# Mutating a nanobody against a Streptomyces divalent cation tolerance protein

The target is the divalent cation tolerance protein of an unclassified Streptomyces: MTEPEDGTEYVQLSIATPEREQAVALARGTVQGRLAVGSQVIGPVVSMFWHLGEFGEREEWRLLLTTTFEQYPELEKYLLEHHPWDNPEVVITGEIQVFRLPYPS

The starting nanobody, numbered sequentially and not by an antibody scheme, is: QLQLVESGGGLVQPGGSLRLSCEASGFTLGNYRMYWYRQAPGKQRELVAFILSTGQTAYADSVKGRFTISRDNAKNTVYLQMNSLRPEDTAIYYCVTWVVGKGSVDTYWGKGTPVTVSS

Co-folded model of the target and the binder:
Amino acid sequence: MTEPEDGTEYVQLSIATPEREQAVALARGTVQGRLAVGSQVIGPVVSMFWHLGEFGEREEWRLLLTTTFEQYPELEKYLLEHHPWDNPEVVITGEIQVFRLPYPS
Amino acid sequence: QLQLVESGGGLVQPGGSLRLSCEASGFTLGNYRMYWYRQAPGKQRELVAFILSTGQTAYADSVKGRFTISRDNAKNTVYLQMNSLRPEDTAIYYCVTWVVGKGSVDTYWGKGTPVTVSS
Repeated sequence: MTEPEDGTEYVQLSIATPEREQAVALARGTVQGRLAVGSQVIGPVVSMFWHLGEFGEREEWRLLLTTTFEQYPELEKYLLEHHPWDNPEVVITGEIQVFRLPYPS
Repeated sequence: QLQLVESGGGLVQPGGSLRLSCEASGFTLGNYRMYWYRQAPGKQRELVAFILSTGQTAYADSVKGRFTISRDNAKNTVYLQMNSLRPEDTAIYYCVTWVVGKGSVDTYWGKGTPVTVSS
């Protein structure tokens, strides 16, 4: 992925991991591999959920990623390959255009 | 074994519409992700649209407002509704998915369905 220009449309997504170092490893790998333009690890967070009719809660770390539309399929493939869970839920959290105010030149 | 079969392509005049189908067969997919790519003669393959397992969708700028991706889980099929077609949409359209297996992520491509937009 080349460095994006002003006006490039980005996709923001999140994914959770059970351990901090797992989220950090995914964050590092996705940015170093140029699958994402940036990533952030947030945590710990407490997640509440229903699973198979049972209420659950657990501590997890949330990885936030920003990538381009075109790069998204390869980013997702990387996450599926390296995530500690068999079928992690990837959630697109937003679509944004990221640019600075135009320099008058 | 999983196979993806595209259909619905053909010849259409500019401004016309087509609906492409991508049917998964050989195994039951619940909520799978699906990507539509296209490749015009002499050009690189480009991503057109996708739908995630959650149902969220995204589109290339060149097709926003004209194309709509949708899924019918009962038929194990993803659709690409293409409206207001332009000559620039002429390409072979492919559906693609990733399937997480034991120790691997497997890629499945359809064989493609050709779309020609011309007067």

Every structure described here, and every gain, loss or lack of change, is a computational estimate rather than a measurement.

## Y35N

What happens when asparagine replaces the binder's Y35, a CDR1 residue that rests against target P73 and hydrogen-bonds to E76?

The mutation is predicted to weaken binding greatly, and the parent sequence stays. The mutant cannot be placed reliably on the target. Asparagine is probably too short to reproduce the ring's packing and the hydroxyl's reach.

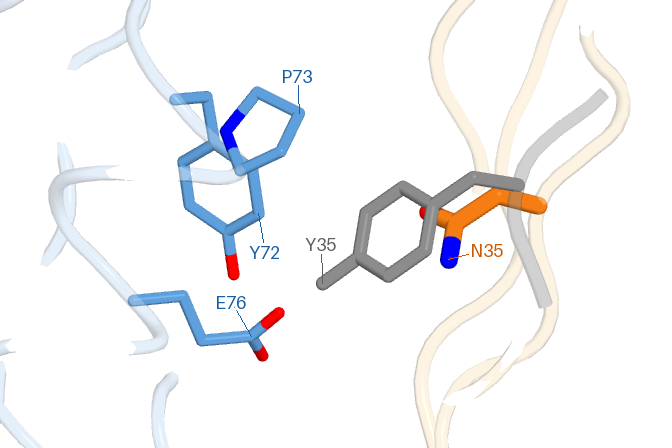
Y35N near target Y72, P73 and E76, with the old side chain gray, the new one orange and target residues blue. Only one of the repeated predictions is pictured each time, with dashes for its possible hydrogen bonds; the text follows the consensus of the predictions, so the two can differ.

## Y35D

How does aspartate fare in place of the same tyrosine, beside target P73 and E76?

The calculation strongly disfavors it, so it is dropped. Again no dependable bound structure emerges. Aspartate is as short as asparagine, and its charge may also repel E76.

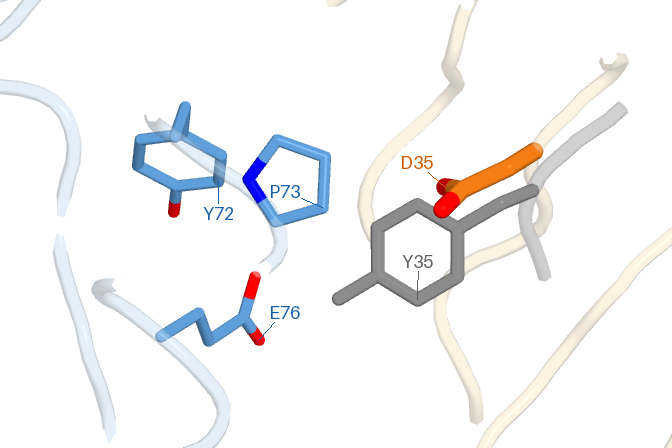
Y35D with target Y72, P73 and E76.

## V105D

In CDR3, the binder's V105 lies against K77, L80 and E81 of a target helix. What does aspartate do here?

Predicted affinity is about the same, and valine is retained. D105 only grazes K77, and the contacts do not explain why the lost packing costs so little.

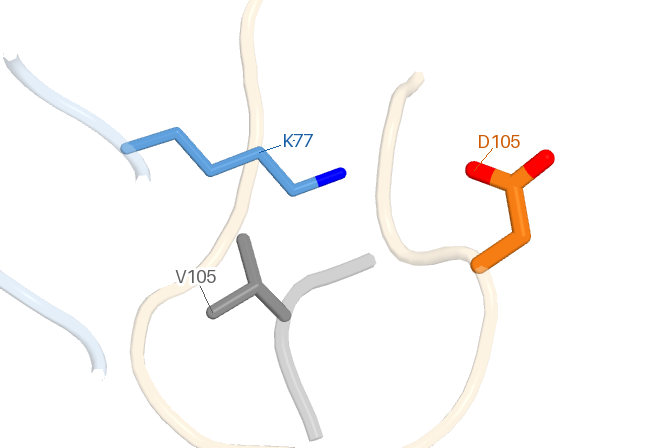
V105D near target K77, with the old binder superimposed on the new pose.

## Y35M and F50L

The binder's Y35 meets target P73 and E76, while F50 in CDR2 covers target F69, Y72 and I92. What if they become methionine and leucine, respectively?

The pair is expected to reduce affinity sharply and is discarded. No trustworthy pose is found. Removing both rings plausibly hollows out the interface, though neither mutation's share can be separated.

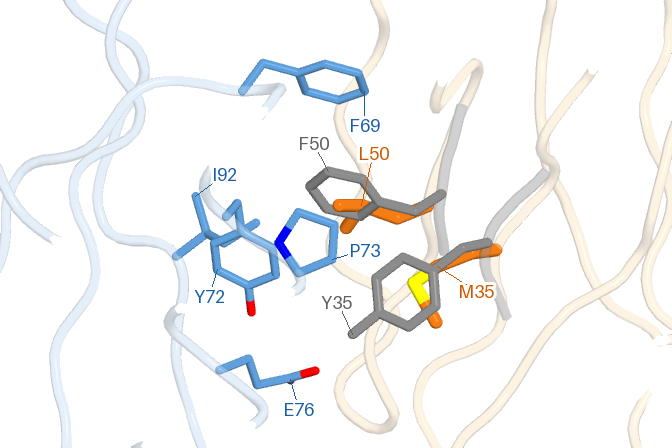
Y35M and F50L with target F69, Y72, P73, E76 and I92.

## T54N

The binder's T54, in CDR2, just brushes target loop residues E89 and V90. What does asparagine change?

T54N is predicted to strengthen binding and joins the parent sequence. N54 lightly touches the same residues plus V91, and binder Y35 gains packing against target Y72. The longer amide may suit this strand edge better, though such light contacts leave the reason uncertain.

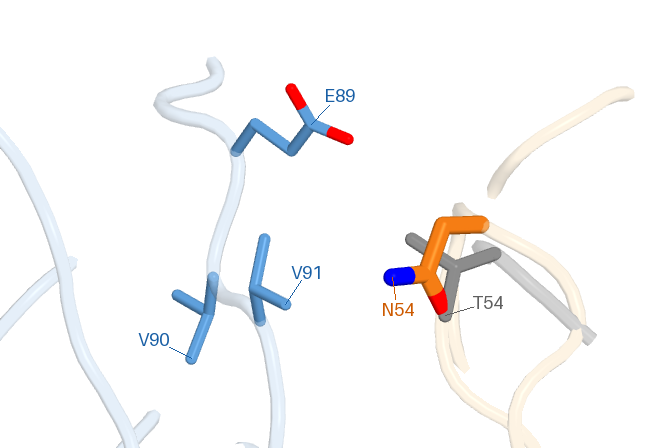
T54N with target E89, V90 and V91.

## N54D

What if the binder's new N54, skimming target E89, V90 and V91, becomes aspartate?

This mutant is disfavored by the calculation, so N54 stays. D54 has no lasting target contact, and binder R33 loses a hydrogen bond to target N87. Binder E46 also approaches target E70, and binder D61 presses against target E9. Since aspartate and asparagine are similar in shape, repulsion from E89 is a likely cause.

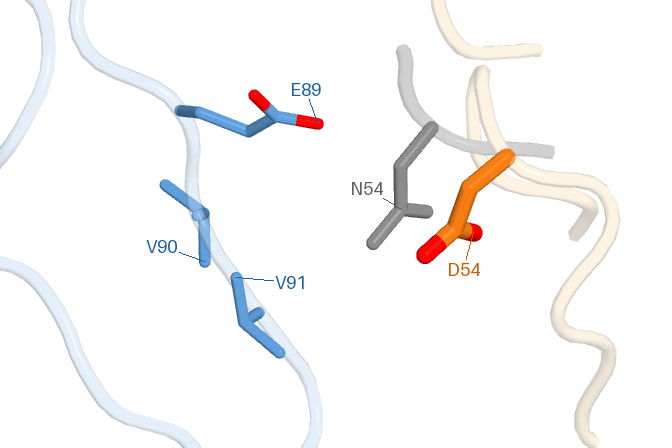
N54D with target E89, V90 and V91.

## Y35M and F50Y

Binder Y35 now contacts target Y72, P73 and E76, and binder F50 sits against target F69, Y72 and I92. How does methionine at 35 fare alongside tyrosine at 50?

A large loss of affinity is expected, and neither mutation is kept. The mutant has no reliable modelled pose. Position 50 remains aromatic, which casts suspicion on the loss of Y35, but the added hydroxyl could also interfere.

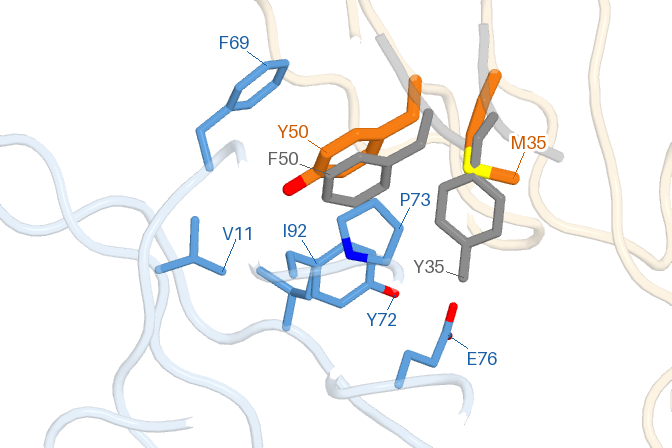
Y35M and F50Y with target V11, F69, Y72, P73, E76 and I92.

## V100K

The binder's V100, in CDR3, leans on target L80. What follows from putting lysine there?

V100K is expected to enhance affinity and is carried forward. K100 keeps the L80 contact, lies against target D86, and hydrogen-bonds to the backbone of target L80, H83 and W85. The end of a helix exposes carbonyl oxygens, which probably welcome a positive group on a long, flexible side chain.

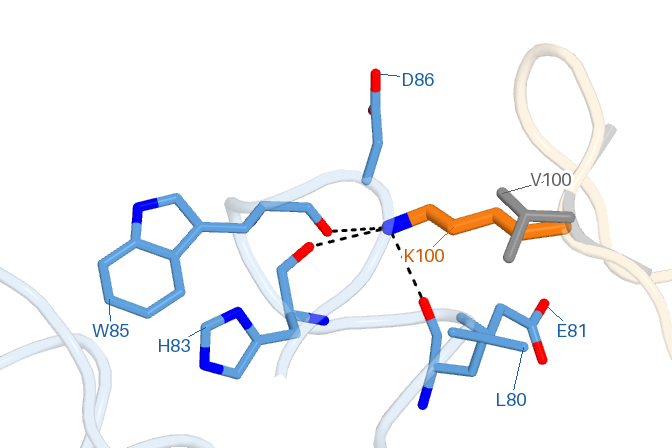
V100K with target L80, E81, H83, W85 and D86.

## R33P

In CDR1, the binder's R33 lies along target E76 and L80 and forms a salt bridge with E76. What is the effect of proline?

Binding is predicted to weaken, and arginine remains. P33 still touches E76 but gives up the salt bridge and L80. Those losses probably matter, and proline may also constrain the backbone.

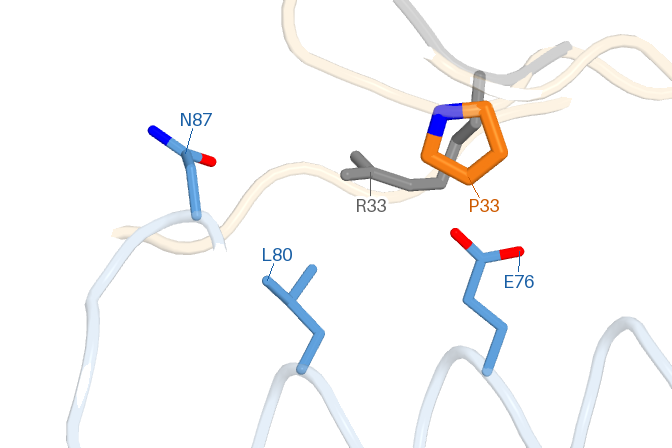
R33P with target E76, L80 and N87.

## S104T

The binder's S104, in CDR3, has no stable contact with the target. What does threonine do in its place?

The calculation shows no real preference, so serine stays. T104 also makes no lasting contact, presumably leaving its extra methyl group nothing to bury against.

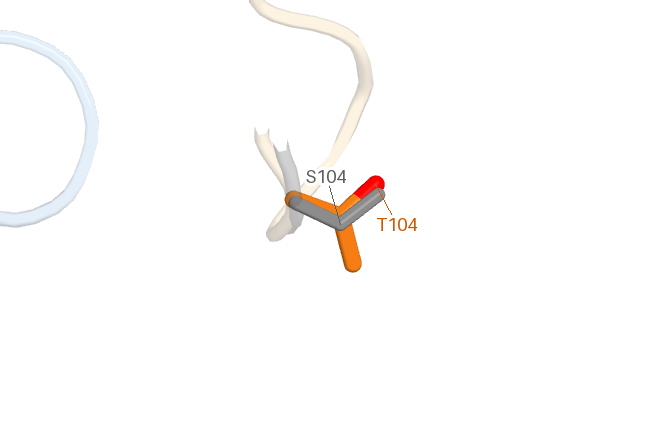
S104T, with no target residue near enough to draw.

## G101S

What about serine at binder G101, another CDR3 position without a regular target partner?

Expected affinity is essentially unchanged, and glycine is kept. S101 finds no partner either, and the loop appears to tolerate a small side chain here.

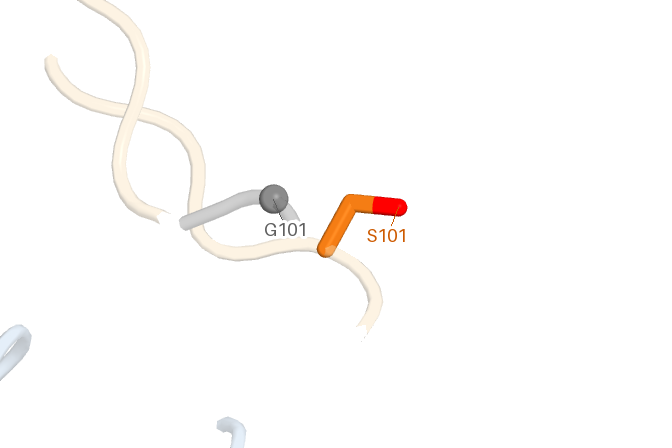
G101S, with no target residue within drawing range.

## Q56L

The binder's Q56, in CDR2, rests on target I92 and hydrogen-bonds to its backbone. How does leucine compare?

Q56L is expected to reduce affinity and is set aside. L56 still meets I92 but lacks the hydrogen bond, and binder Y35 loses its packing against target Y72. This strand's backbone seems to need a polar partner, which leucine's side chain cannot supply.

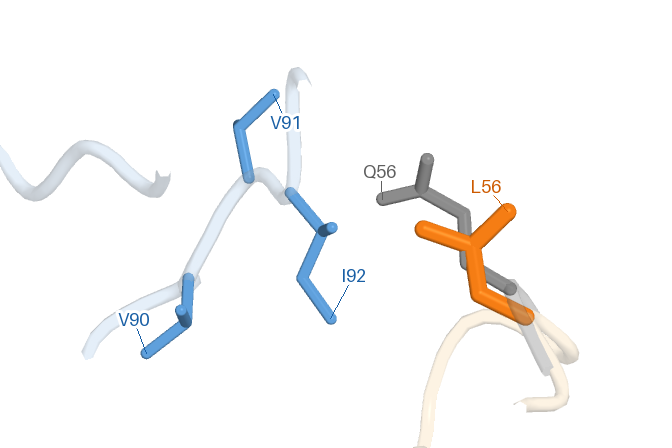
Q56L with target V90, V91 and I92.

## R33I

What if isoleucine replaces binder R33, which pairs with the charge of target E76 and touches L80?

The calculation disfavors the mutant, leaving the parent sequence as it is. I33 contacts E76 without a salt bridge and misses L80, while binder Y35 no longer rests on target Y72. Proline loses the same interactions at position 33, suggesting that arginine's charge and length are what count.

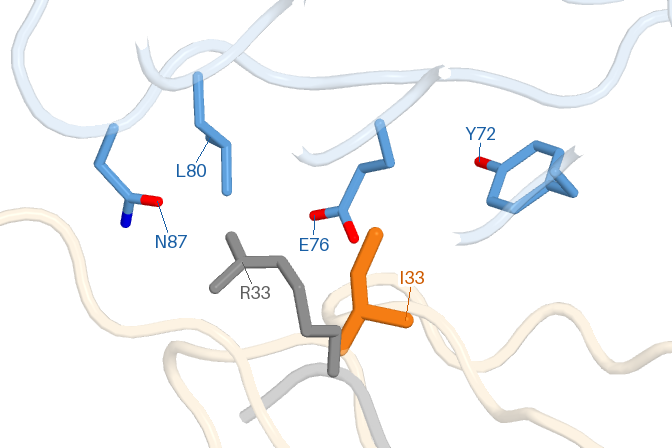
R33I with target Y72, E76, L80 and N87.

## A58L and W98L

Binder A58 in CDR2 touches target F69, and binder W98 in CDR3 lies across target P73, K77 and L80. What happens when both become leucine?

Together they are predicted to strengthen binding, and both enter the parent sequence. L58 reaches target V11 and I92 as well as F69, while L98 contacts E76, K77 and L80. Binder L52 also gains contact with target V90. Better filling of the hydrophobic patch around F69 is a plausible reason, but neither mutation is tested alone, so neither can take the credit.

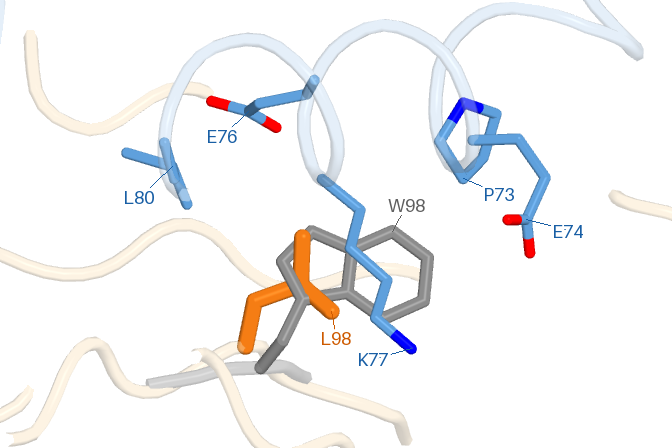
W98L with target P73, E74, E76, K77 and L80.

## S104T with L58 and L98

Binder S104 still has no consistent target contact. How does threonine fare in the updated parent sequence?

Again the predicted effect is neutral, and the mutation is not adopted. T104 remains unengaged, as fits a position outside the interface.

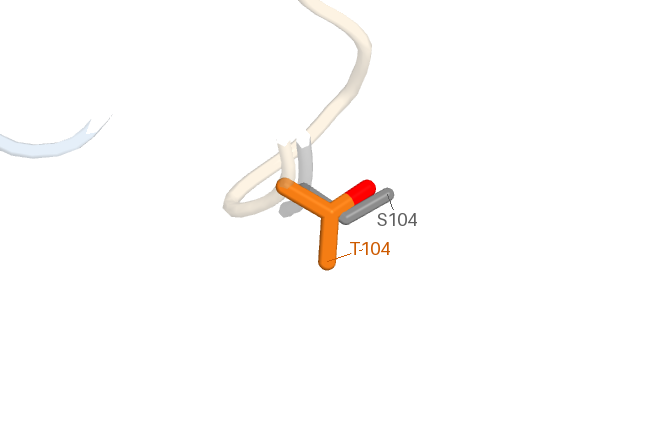
S104T, with no target residue close enough to show.

## G30S

The binder's G30, in CDR1, makes no persistent contact with the target. What does serine change?

Binding is predicted to stay much the same, so G30 remains. S30 does not engage the target either, and its hydroxyl probably meets only solvent.

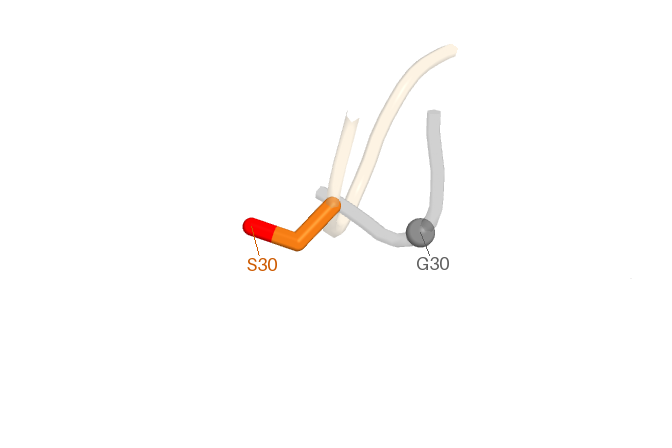
G30S, with no target residue near enough to appear.

## L58Y

Binder L58 nestles among target V11, F69 and I92. What is the effect of tyrosine there?

It is expected to reduce affinity, and leucine is retained. Y58 keeps F69 and I92 but trades V11 for E95, and binder L52 loses contact with target V90. The rigid, polar-tipped ring probably fits this patch less well than leucine does.

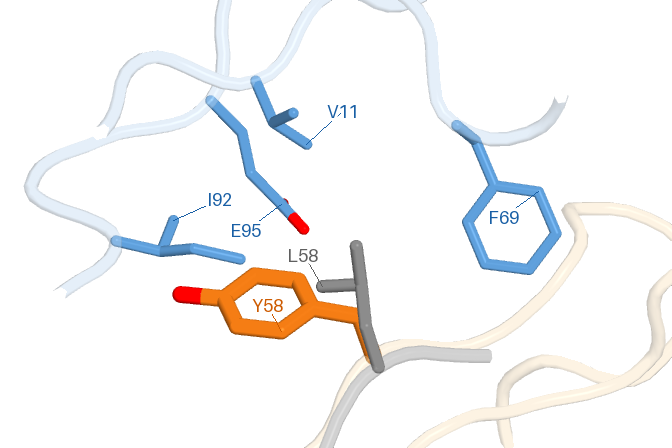
L58Y with target V11, F69, I92 and E95.

## Y59H

The binder's Y59, in CDR2, only grazes target F69. How does histidine compare?

The calculation rates the two about equally, and tyrosine stays. H59 makes glancing contact with target E9 and F69, apparently too little to matter.

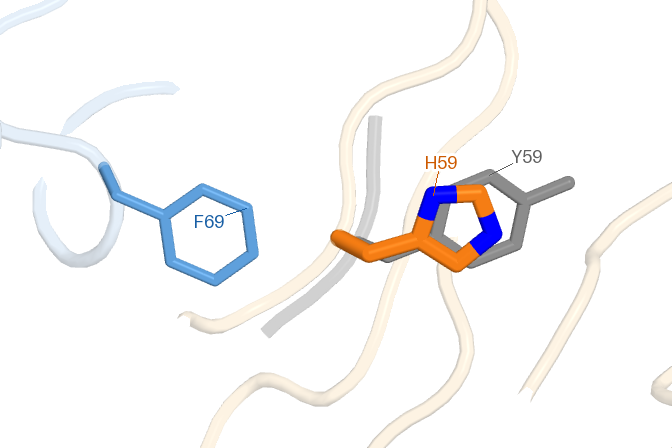
Y59H with target F69.

## The resulting design

The best design carries T54N, Q56 unchanged, and the mutations A58L, W98L and V100K, and is predicted to bind far more strongly than the starting nanobody: QLQLVESGGGLVQPGGSLRLSCEASGFTLGNYRMYWYRQAPGKQRELVAFILSNGQTLYADSVKGRFTISRDNAKNTVYLQMNSLRPEDTAIYYCVTLVKGKGSVDTYWGKGTPVTVSS

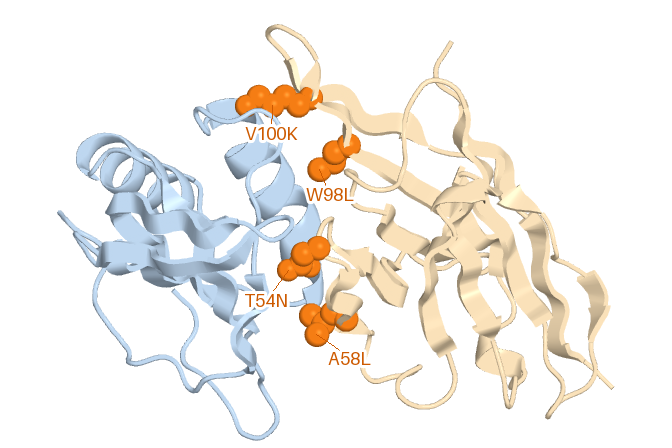
The whole final complex, with the target pale blue, the binder pale orange and side chains that differ from the start as orange spheres.

## What does this target want from a binder?

The predictions favor hydrophobic cover over target F69, Y72, P73 and I92. In the final, confidently modelled interface, the binder supplies this through aromatic Y35 and F50 and leucines at 47, 52 and 58. Binder L98, favored jointly with L58, lies along the target helix at E76, K77 and L80.

Around that core, the predictions favor polar side chains with specific partners. Binder R33 pairs with target E76, which also accepts a hydrogen bond from binder Y35. A lysine at 100 reaches the backbone at the helix end, and the neutral amides N54 and Q56 hydrogen-bond in the final model to the backbone of target V90 and I92, respectively.

Every mutant lacking Y35 is strongly disfavored, while F50 is never changed alone. The calculations also argue against aspartate at 54, proline or isoleucine at 33, leucine at 56 and tyrosine at 58. The mutations tried at binder positions 30, 59, 101, 104 and 105 make little predicted difference.